# Editing a minibinder against a Chlorobiaceae TPR_2 repeat protein

The target was a tetratricopeptide TPR_2 repeat protein from Chlorobiaceae: MIHVRKHFGSILKTLALPVLLGGMTVFSSCASPSSKEIDNLQQQVWKNSGDADAWFRLGNAFARNEQYRKASEAYREALSIDPEKEQLLAALGAASFNQGNYREALVYFTKYQALAPDDSLRNYDIGNVLLQMREYDKAIAAYRRAIENSVSFDEAYYNLGVCYARTGRAAEAEEIYELLVKKNNYLAVSLKNHFKSADSARQKAPKP

The starting design was a 73-residue minibinder: SMTGQEQYDKLAEVLEEKAENNDDLDEDDKITEEDLDELKDYVKSQMSDIFNNPMLRALFFELIKELKKKLKK

This is the structural model for those sequences.
């Protein structure tokens, strides 16, 4: 604990000052470093188009600059050269997700999850894609896998609760709500709003 | 106030600078592989704007992996 706090405090102090000061500091002094980085990496792949790591770094530079389509193009080149580089599956899944290409994101994230099926983050990402596709039963299964091996995964519990609310599973949604009240009250309040929407819809339903 | 992208950019800048200068730091201030593992846990629990964005999370994990390679020397 003391060793962790000492080192951890140093890293946090270094991080906290620039974040707290906002954009009034060193950030305003340069043209975008990612533009310069992209130019350098494009030159590298031009000189050696068979370098999978160079394509991967180029994809990361595009992704850092929020150019997700170009990132995907670079990642696919890297993957064609080095099909065993599993980080490319995560990167392609994420870039596809940010583009709204959910079918493609699901393909890549599923391949990535298969390499470590119990990994909470890999299952959480699949749940998020399925939720965006409104495949609630499959999303529920993915989120349940995500929380099975994570003692505290508040966002996975929250999204699971949302799926339960949207599919009329009020008892299960209520159980998630009560757990979140103890763990993360902000998420509990947010989940409760989904209950209010469901109740309003049921109250307005015509009687036979 | 700061977006997850802005948080990531600042975190990456700070980590890369510390890693480049690591040999010049006092022994108590040097970054270790254990520190990088603890930082991963911190981002996971406390920097949700990075953690819940799968692209920023992937970029962060790759950065940590590259920094660990540098520290092995």
């Amino acid at each position: 604990m003391i060793h962790v706090r000492k080192h951890f405090g140093s890293i946090l102090k270094t991080l906290a000052l620039p974040v707290l000061l906002g954009g009034m500091t060193v950030f305003s002094s340069c043209a975008s470093p990612s533009s310069k980085e992209i130019d350098n990496l494009q030159q590298q792949v031009w000189k050696n188009s068979g370098d999978a790591d160079a394509w991967f770094r180029l994809g990361n530079a595009f992704a850092r600059n929020e150019q997700y389509r170009k990132a995907s193009e670079a990642y696919r080149e890297a993957l064609s050269i080095d099909p065993e580089k599993e980080q490319l599956l995560a990167a392609l899944g994420a870039a596809s997700f940010n583009q709204g290409n959910y079918r493609e994101a699901l393909v890549y994230f599923t391949k990535y999850q298969a390499l470590a099926p119990d990994d909470s983050l890999r299952n959480y990402d699949i749940g998020n894609v399925l939720l965006q596709m409104r495949e609630y039963d499959k999303a529920i299964a993915a989120y349940r896998r995500a929380i099975e091996n994570s003692v505290s995964f508040d966002e996975a519990y929250y999204n699971l609760g949302v799926c339960y609310a949207r599919t009329g599973r009020a008892a299960e949604a209520e159980e998630i709500y009560e757990l979140l009240v103890k763990k993360n009250n902000y998420l509990a309040v947010s989940l409760k709003n989904h209950f209010k929407s469901a109740d309003s819809a049921r109250q307005k339903a015509p009687k036979p | 106030s700061m977006t997850g992208q802005e948080q990531y950019d600042k975190l990456a800048e700070v980590l890369e600078e510390k890693a480049e200068n690591n040999d010049d730091l006092d022994e108590d201030d040097k970054i270790t592989e254990e520190d990088l593992d603890e930082l991963k846990d911190y981002v996971k629990s406390q920097m949700s704007d990075i953690f819940n964005n799968p692209m920023l999370r992937a970029l962060f994990f790759e950065l940590i992996k590259e920094l660990k390679k540098k520290l092995k020397k």

Binding was never measured, and every structure and outcome here came from a structure prediction model.

The binder's fourth helix lay against the target's repeats, setting Pro54, Met55 and Leu59 on a surface rich in alanines and aromatic rings, while its Arg57 formed a salt bridge with target Asp125. The first two helices met the target's N-terminal region, and the first also reached target Arg64. Each step edited the template, meaning the best design so far.

Step 1. Leucine went in place of Asn53, a loop residue that grazed target Asn98. The variant was far inferior by the score and could not be placed reliably. A polar amide may suit this turn into helix 4 better than a hydrocarbon.

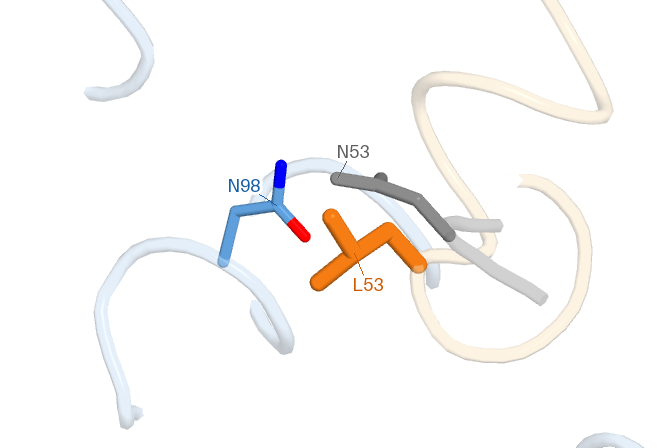
Leucine (orange, new) in place of Asn53 (gray, old), with target Asn98 (blue). The close-ups each come from a single predicted structure, whose polar contacts are dashed; the text counts only contacts that most of the models share.

Step 2. Isoleucine was tried in place of Met55, which nestled from helix 4 among target Ala63, Tyr68, Tyr75, Ala94 and Ala95. This was predicted to impair binding severely. No dependable pose emerged, perhaps because a shorter, branched side chain cannot thread into this pocket.

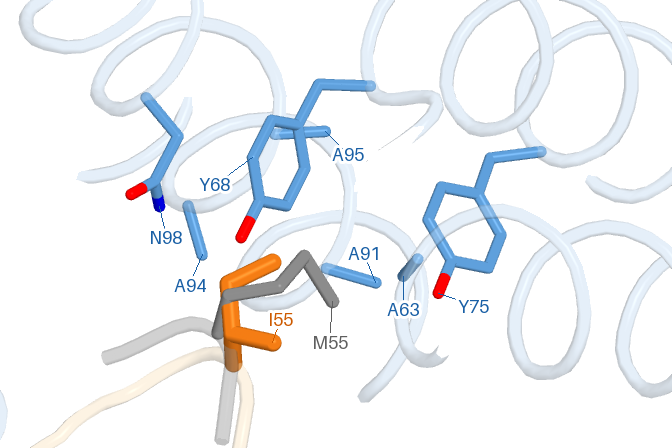
Isoleucine in place of Met55, with target Ala63, Tyr68, Tyr75 and Ala94.

Step 3. Leucine went in place of Met2, a loop residue with no lasting target contact. By the model, the variant was far less likely to bind. Its placement was uncertain, and the contacts offered no explanation.

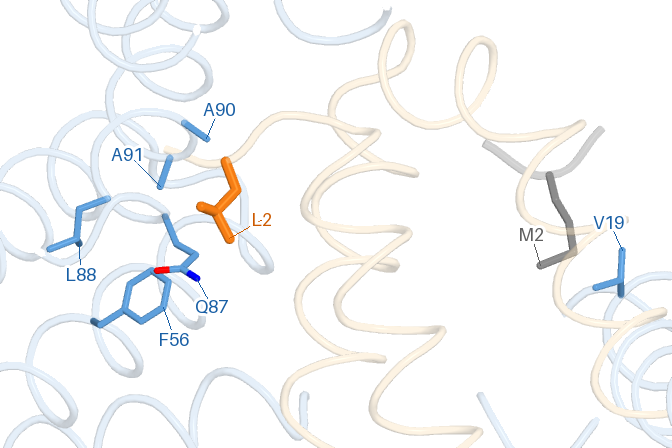
Leucine in place of Met2, overlaid on the template's pose, with target Val19, Phe56 and Gln87.

Step 4. Histidine was put in place of Pro54, which rested on target Ala94 and Phe97 at the start of helix 4. The score rated it far inferior, and no convincing complex formed. A polar ring probably suits this nonpolar patch poorly.

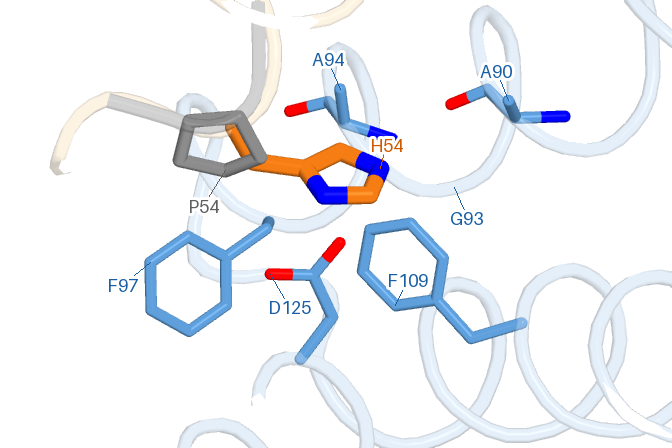
Histidine in place of Pro54, overlaid on the template's pose, with target Ala94 and Phe97.

Step 5. Helix 1 received aspartate in place of Tyr8, which lay against target Arg64. Binding was predicted to be greatly impaired, with no reliable pose. Despite its complementary charge, aspartate presumably could not replace the broad surface that a ring offers arginine.

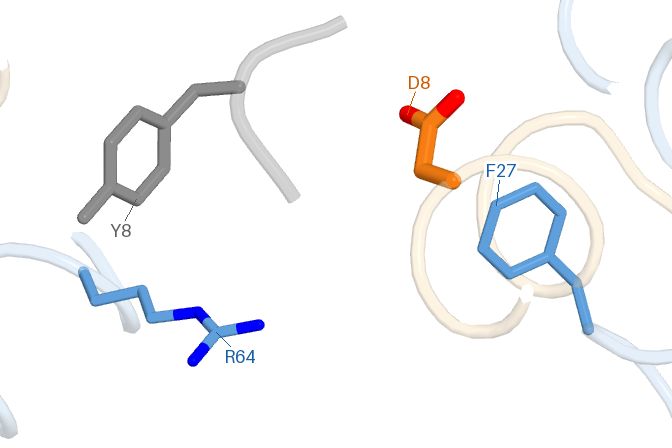
Aspartate in place of Tyr8, overlaid on the template's pose, with target Phe27 and Arg64.

Step 6. Arginine went in place of Glu62, a helix 4 residue touching target Phe56. The model judged binding far less likely and settled on no clear arrangement. The reversed charge may have been repelled by nearby target Arg57 and Lys85.

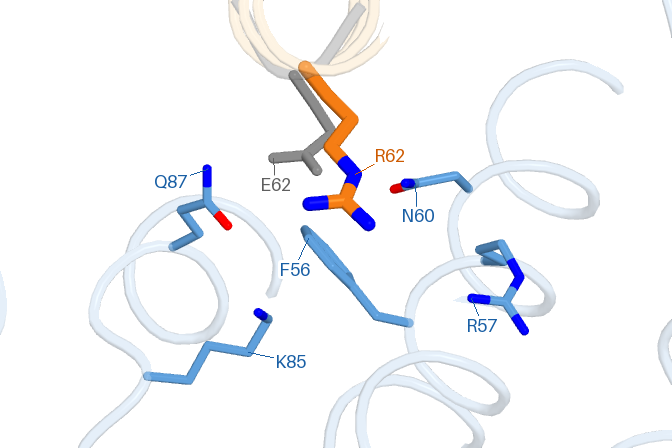
Arginine in place of Glu62, with target Phe56, Arg57 and Lys85.

Step 7. Isoleucine was tried in place of Pro54, the neighbour of target Ala94 and Phe97. It was inferior by the score. Isoleucine kept both partners and added target Phe109, and helices 1 and 2 gained contacts too. Since histidine also lost ground, proline's rigid start to the helix may matter more than extra packing.

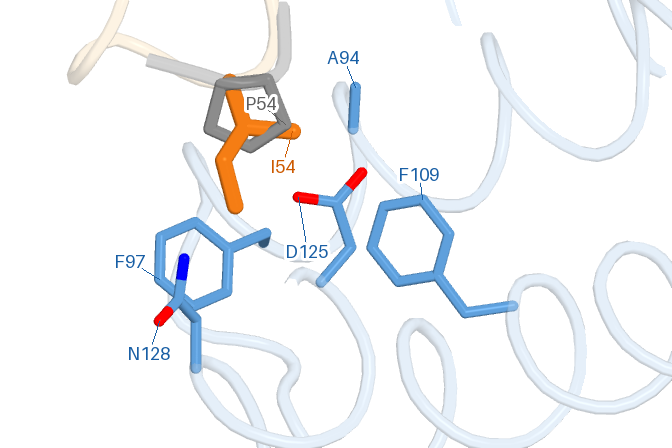
Isoleucine in place of Pro54, with target Ala94, Phe97 and Phe109.

Step 8. Helix 4 received arginine in place of Lys65, which only brushed target Gln87. The edit was predicted to improve binding and joined the template. Arginine lay against Gln87, perhaps helped by its broad, flat tip. The binder also shifted: its Met2, Gln7 and Glu38 met target Gly22, Val19 and Phe8, respectively, while its Phe61 left target Leu121.

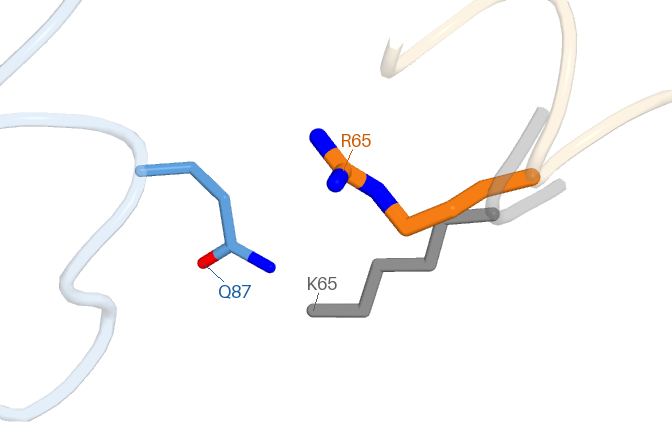
Arginine in place of Lys65, with target Gln87.

Step 9. Glutamate went in place of Gln5 in helix 1, which hydrogen-bonded to the backbone of target Arg64 and touched target Glu66. The variant scored as far inferior to the new template. Glutamate sat close to Glu66, suggesting repulsion, and lacked the amide that donates a hydrogen bond. Binder Leu59 also lost target Ala63.

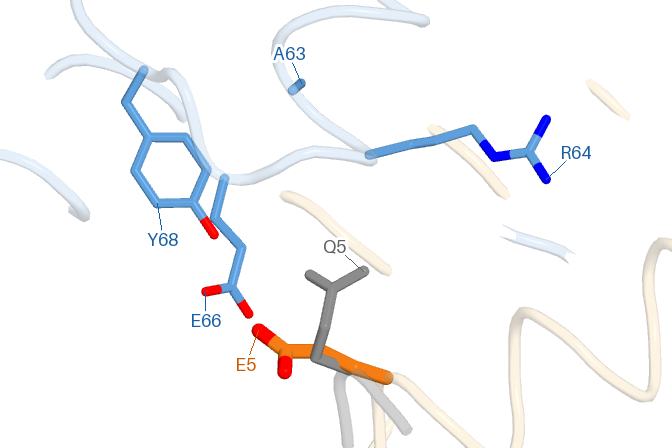
Glutamate in place of Gln5, with target Arg64 and Glu66.

Step 10. Arginine was put in place of Leu39, which leaned from helix 2 on target Phe8. Binding became far less likely, by the model, and the pose was unresolved. A charge was probably costly at this hydrophobic contact.

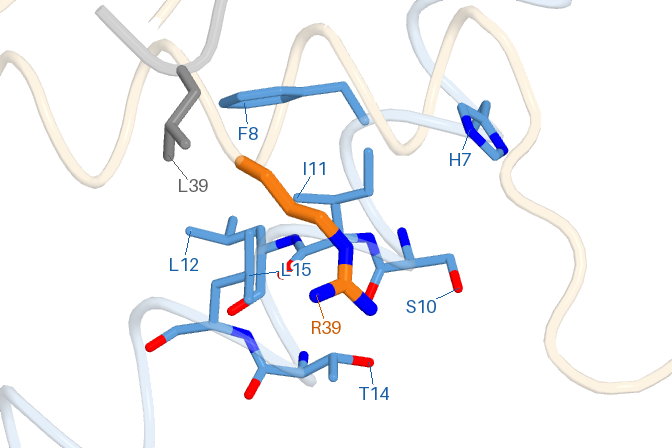
Arginine in place of Leu39, overlaid on the template's pose, with target Phe8, Ile11 and Leu12.

Step 11. Glutamate went in place of Asp28, a loop residue with a backbone hydrogen bond to target His7. The two designs were comparable by the score, so the template stayed. Glutamate formed a salt bridge with target Lys6, a gain possibly offset as binder Met2 left target Val19 and Gly22.

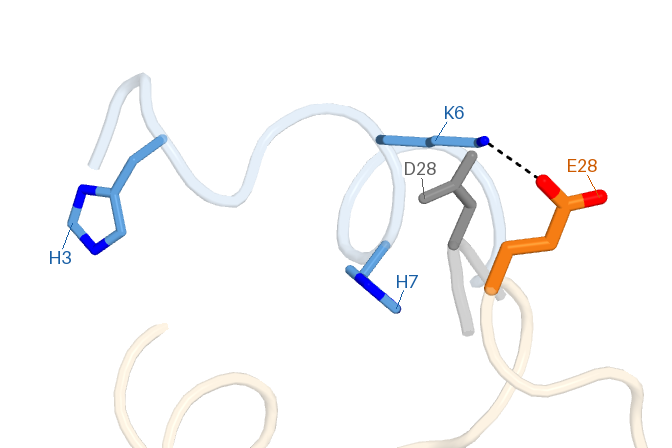
Glutamate in place of Asp28, with target Lys6 and His7.

Step 12. Helix 3 received asparagine in place of Ser48, which skimmed target Glu155 and Tyr186. This was predicted to impair binding sharply. Asparagine met target Tyr158 and Leu187 in a shifted pose, and the binder's N-terminal end traded target Val19 and Gly22 for Ser152 and Glu155. The larger side chain may not have fitted the earlier arrangement.

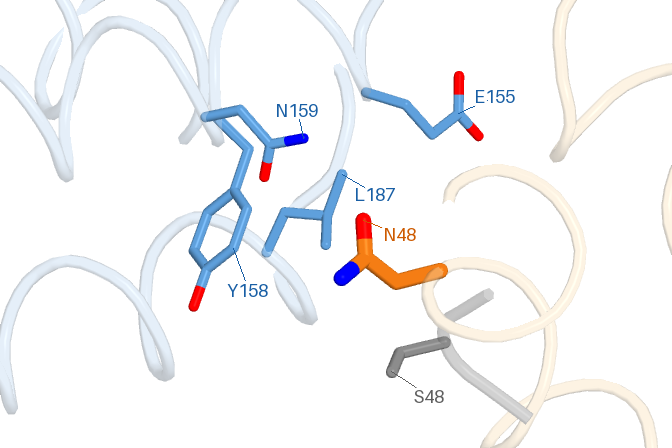
Asparagine in place of Ser48, with the template overlaid on the new pose and target Tyr158 and Leu187 shown.

Step 13. Threonine was tried in place of Lys10, which stretched from helix 1 to target Val19 and Thr25. The variant was less likely to bind, by the model. It adopted a different pose, leaving threonine without a stable partner. Lysine's long hydrocarbon stem probably supplied the reach.

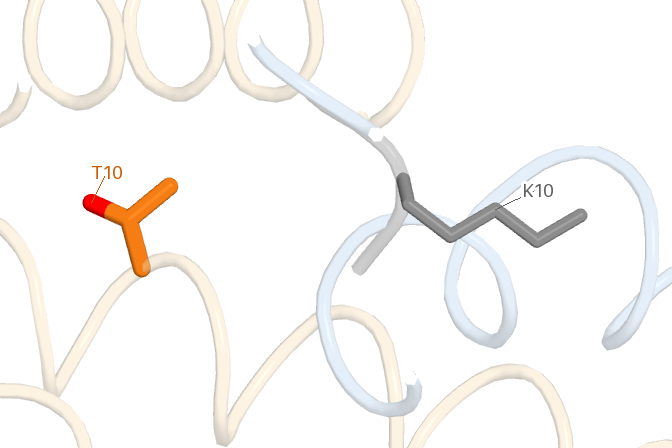
Threonine in place of Lys10, with the template overlaid on the new pose and no target residue near enough to draw.

Step 14. Glutamate went in place of Arg65, which lay against target Gln87. The result was inferior by the score. That contact vanished, and the binder slid, giving up contacts at target Val19 and Gly22 for others at Phe8, Ile11 and Leu15. Of the side chains tried here, arginine seemed best shaped to reach Gln87.

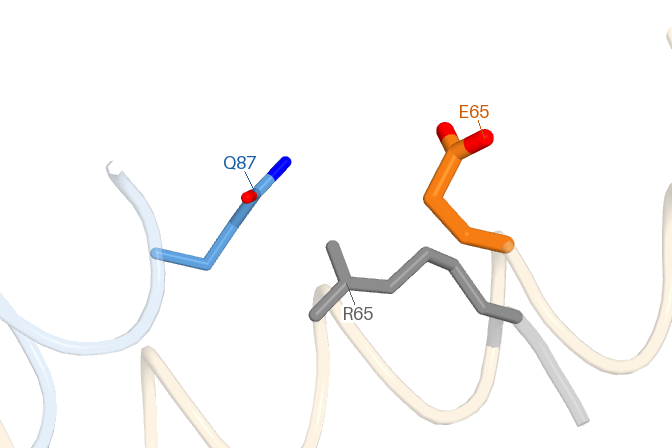
Glutamate in place of Arg65, with target Gln87.

Step 15. Glutamine was put in place of Leu11, a helix 1 residue resting on target Leu15. The edit was predicted to impair binding greatly. The pose moved, and glutamine merely grazed target Pro18. A polar amide was probably a poor substitute in a contact between leucines.

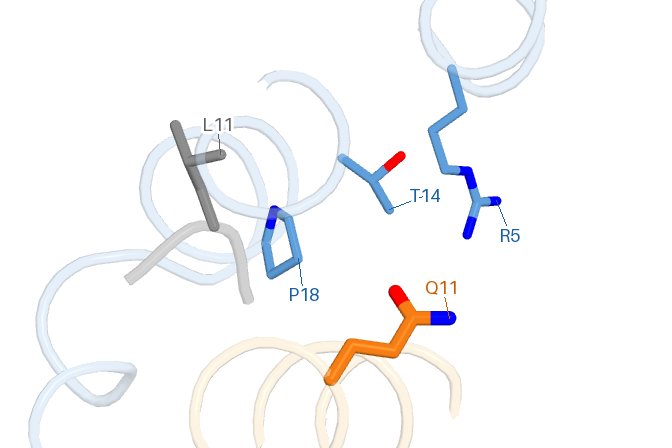
Glutamine in place of Leu11, with the template overlaid on the new pose and target Thr14 and Pro18 shown.

Step 16. Phenylalanine went in place of Ala58, a helix 4 residue with no consistent target contact. This variant was more likely to bind, by the model, and became the template. The ring settled among target Phe56, Gln87, Ala90 and Ala91, apparently filling space that alanine had left empty. Binder Asn53 gained a hydrogen bond to target Asn98, although binder Asp9 lost its salt bridge to target Arg64.

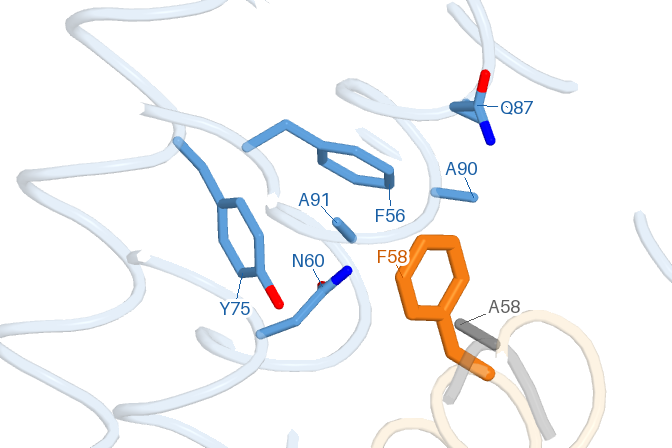
Phenylalanine in place of Ala58, with target Phe56, Gln87, Ala90 and Ala91.

Step 17. Phenylalanine was tried in place of Met55, then enclosed by target Ala63, Tyr68, Tyr75, Ala94, Ala95 and Asn98. It was far inferior by the score. The ring reached target Ala91 but lost Tyr68, Ala95 and Asn98. Together with the isoleucine result, this suggested a pocket suited to a slender, flexible chain.

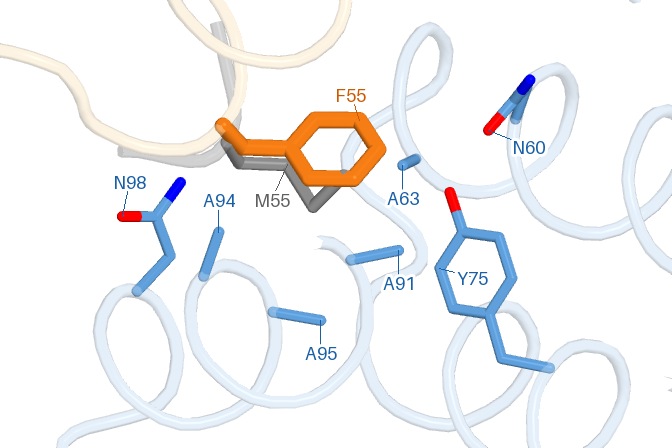
Phenylalanine in place of Met55, with target Ala63, Tyr75, Ala91 and Ala94.

The best design carried arginine in place of Lys65 and phenylalanine in place of Ala58. It was far superior to the start by the score, and its interface was predicted with confidence.

Its sequence was: SMTGQEQYDKLAEVLEEKAENNDDLDEDDKITEEDLDELKDYVKSQMSDIFNNPMLRFLFFELIRELKKKLKK

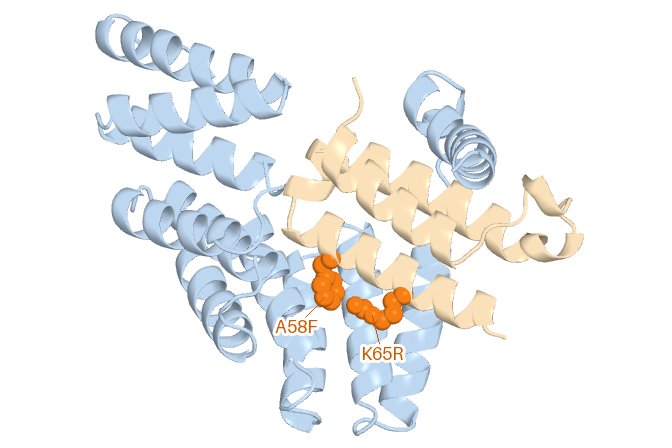
The final complex, with the target pale blue, the binder pale orange, and the edited side chains Phe58 and Arg65 as orange spheres.

The predictions favored a binder anchored by helix 4: rigid Pro54 on target Ala94 and Phe97, flexible Met55 in the pocket of alanines and tyrosines, and aromatic Phe58 beside target Phe56. Around these, they favored polar Asn53, acidic Glu62 and a small Ser48. Arginine was preferred at binder position 65, although it was not among the final design's main contacts. Binder Arg57 and Leu59 stayed in the interface but were never varied.

Elsewhere on the binder, the model favored neutral Gln5 and aromatic Tyr8 at target Arg64, with long Lys10 and hydrophobic Leu11 and Leu39 toward the target's N-terminal region. It disfavored an acid beside target Glu66, a reversed charge at binder position 62, polar groups at hydrophobic contacts, and a branched or aromatic substitute for binder Met55.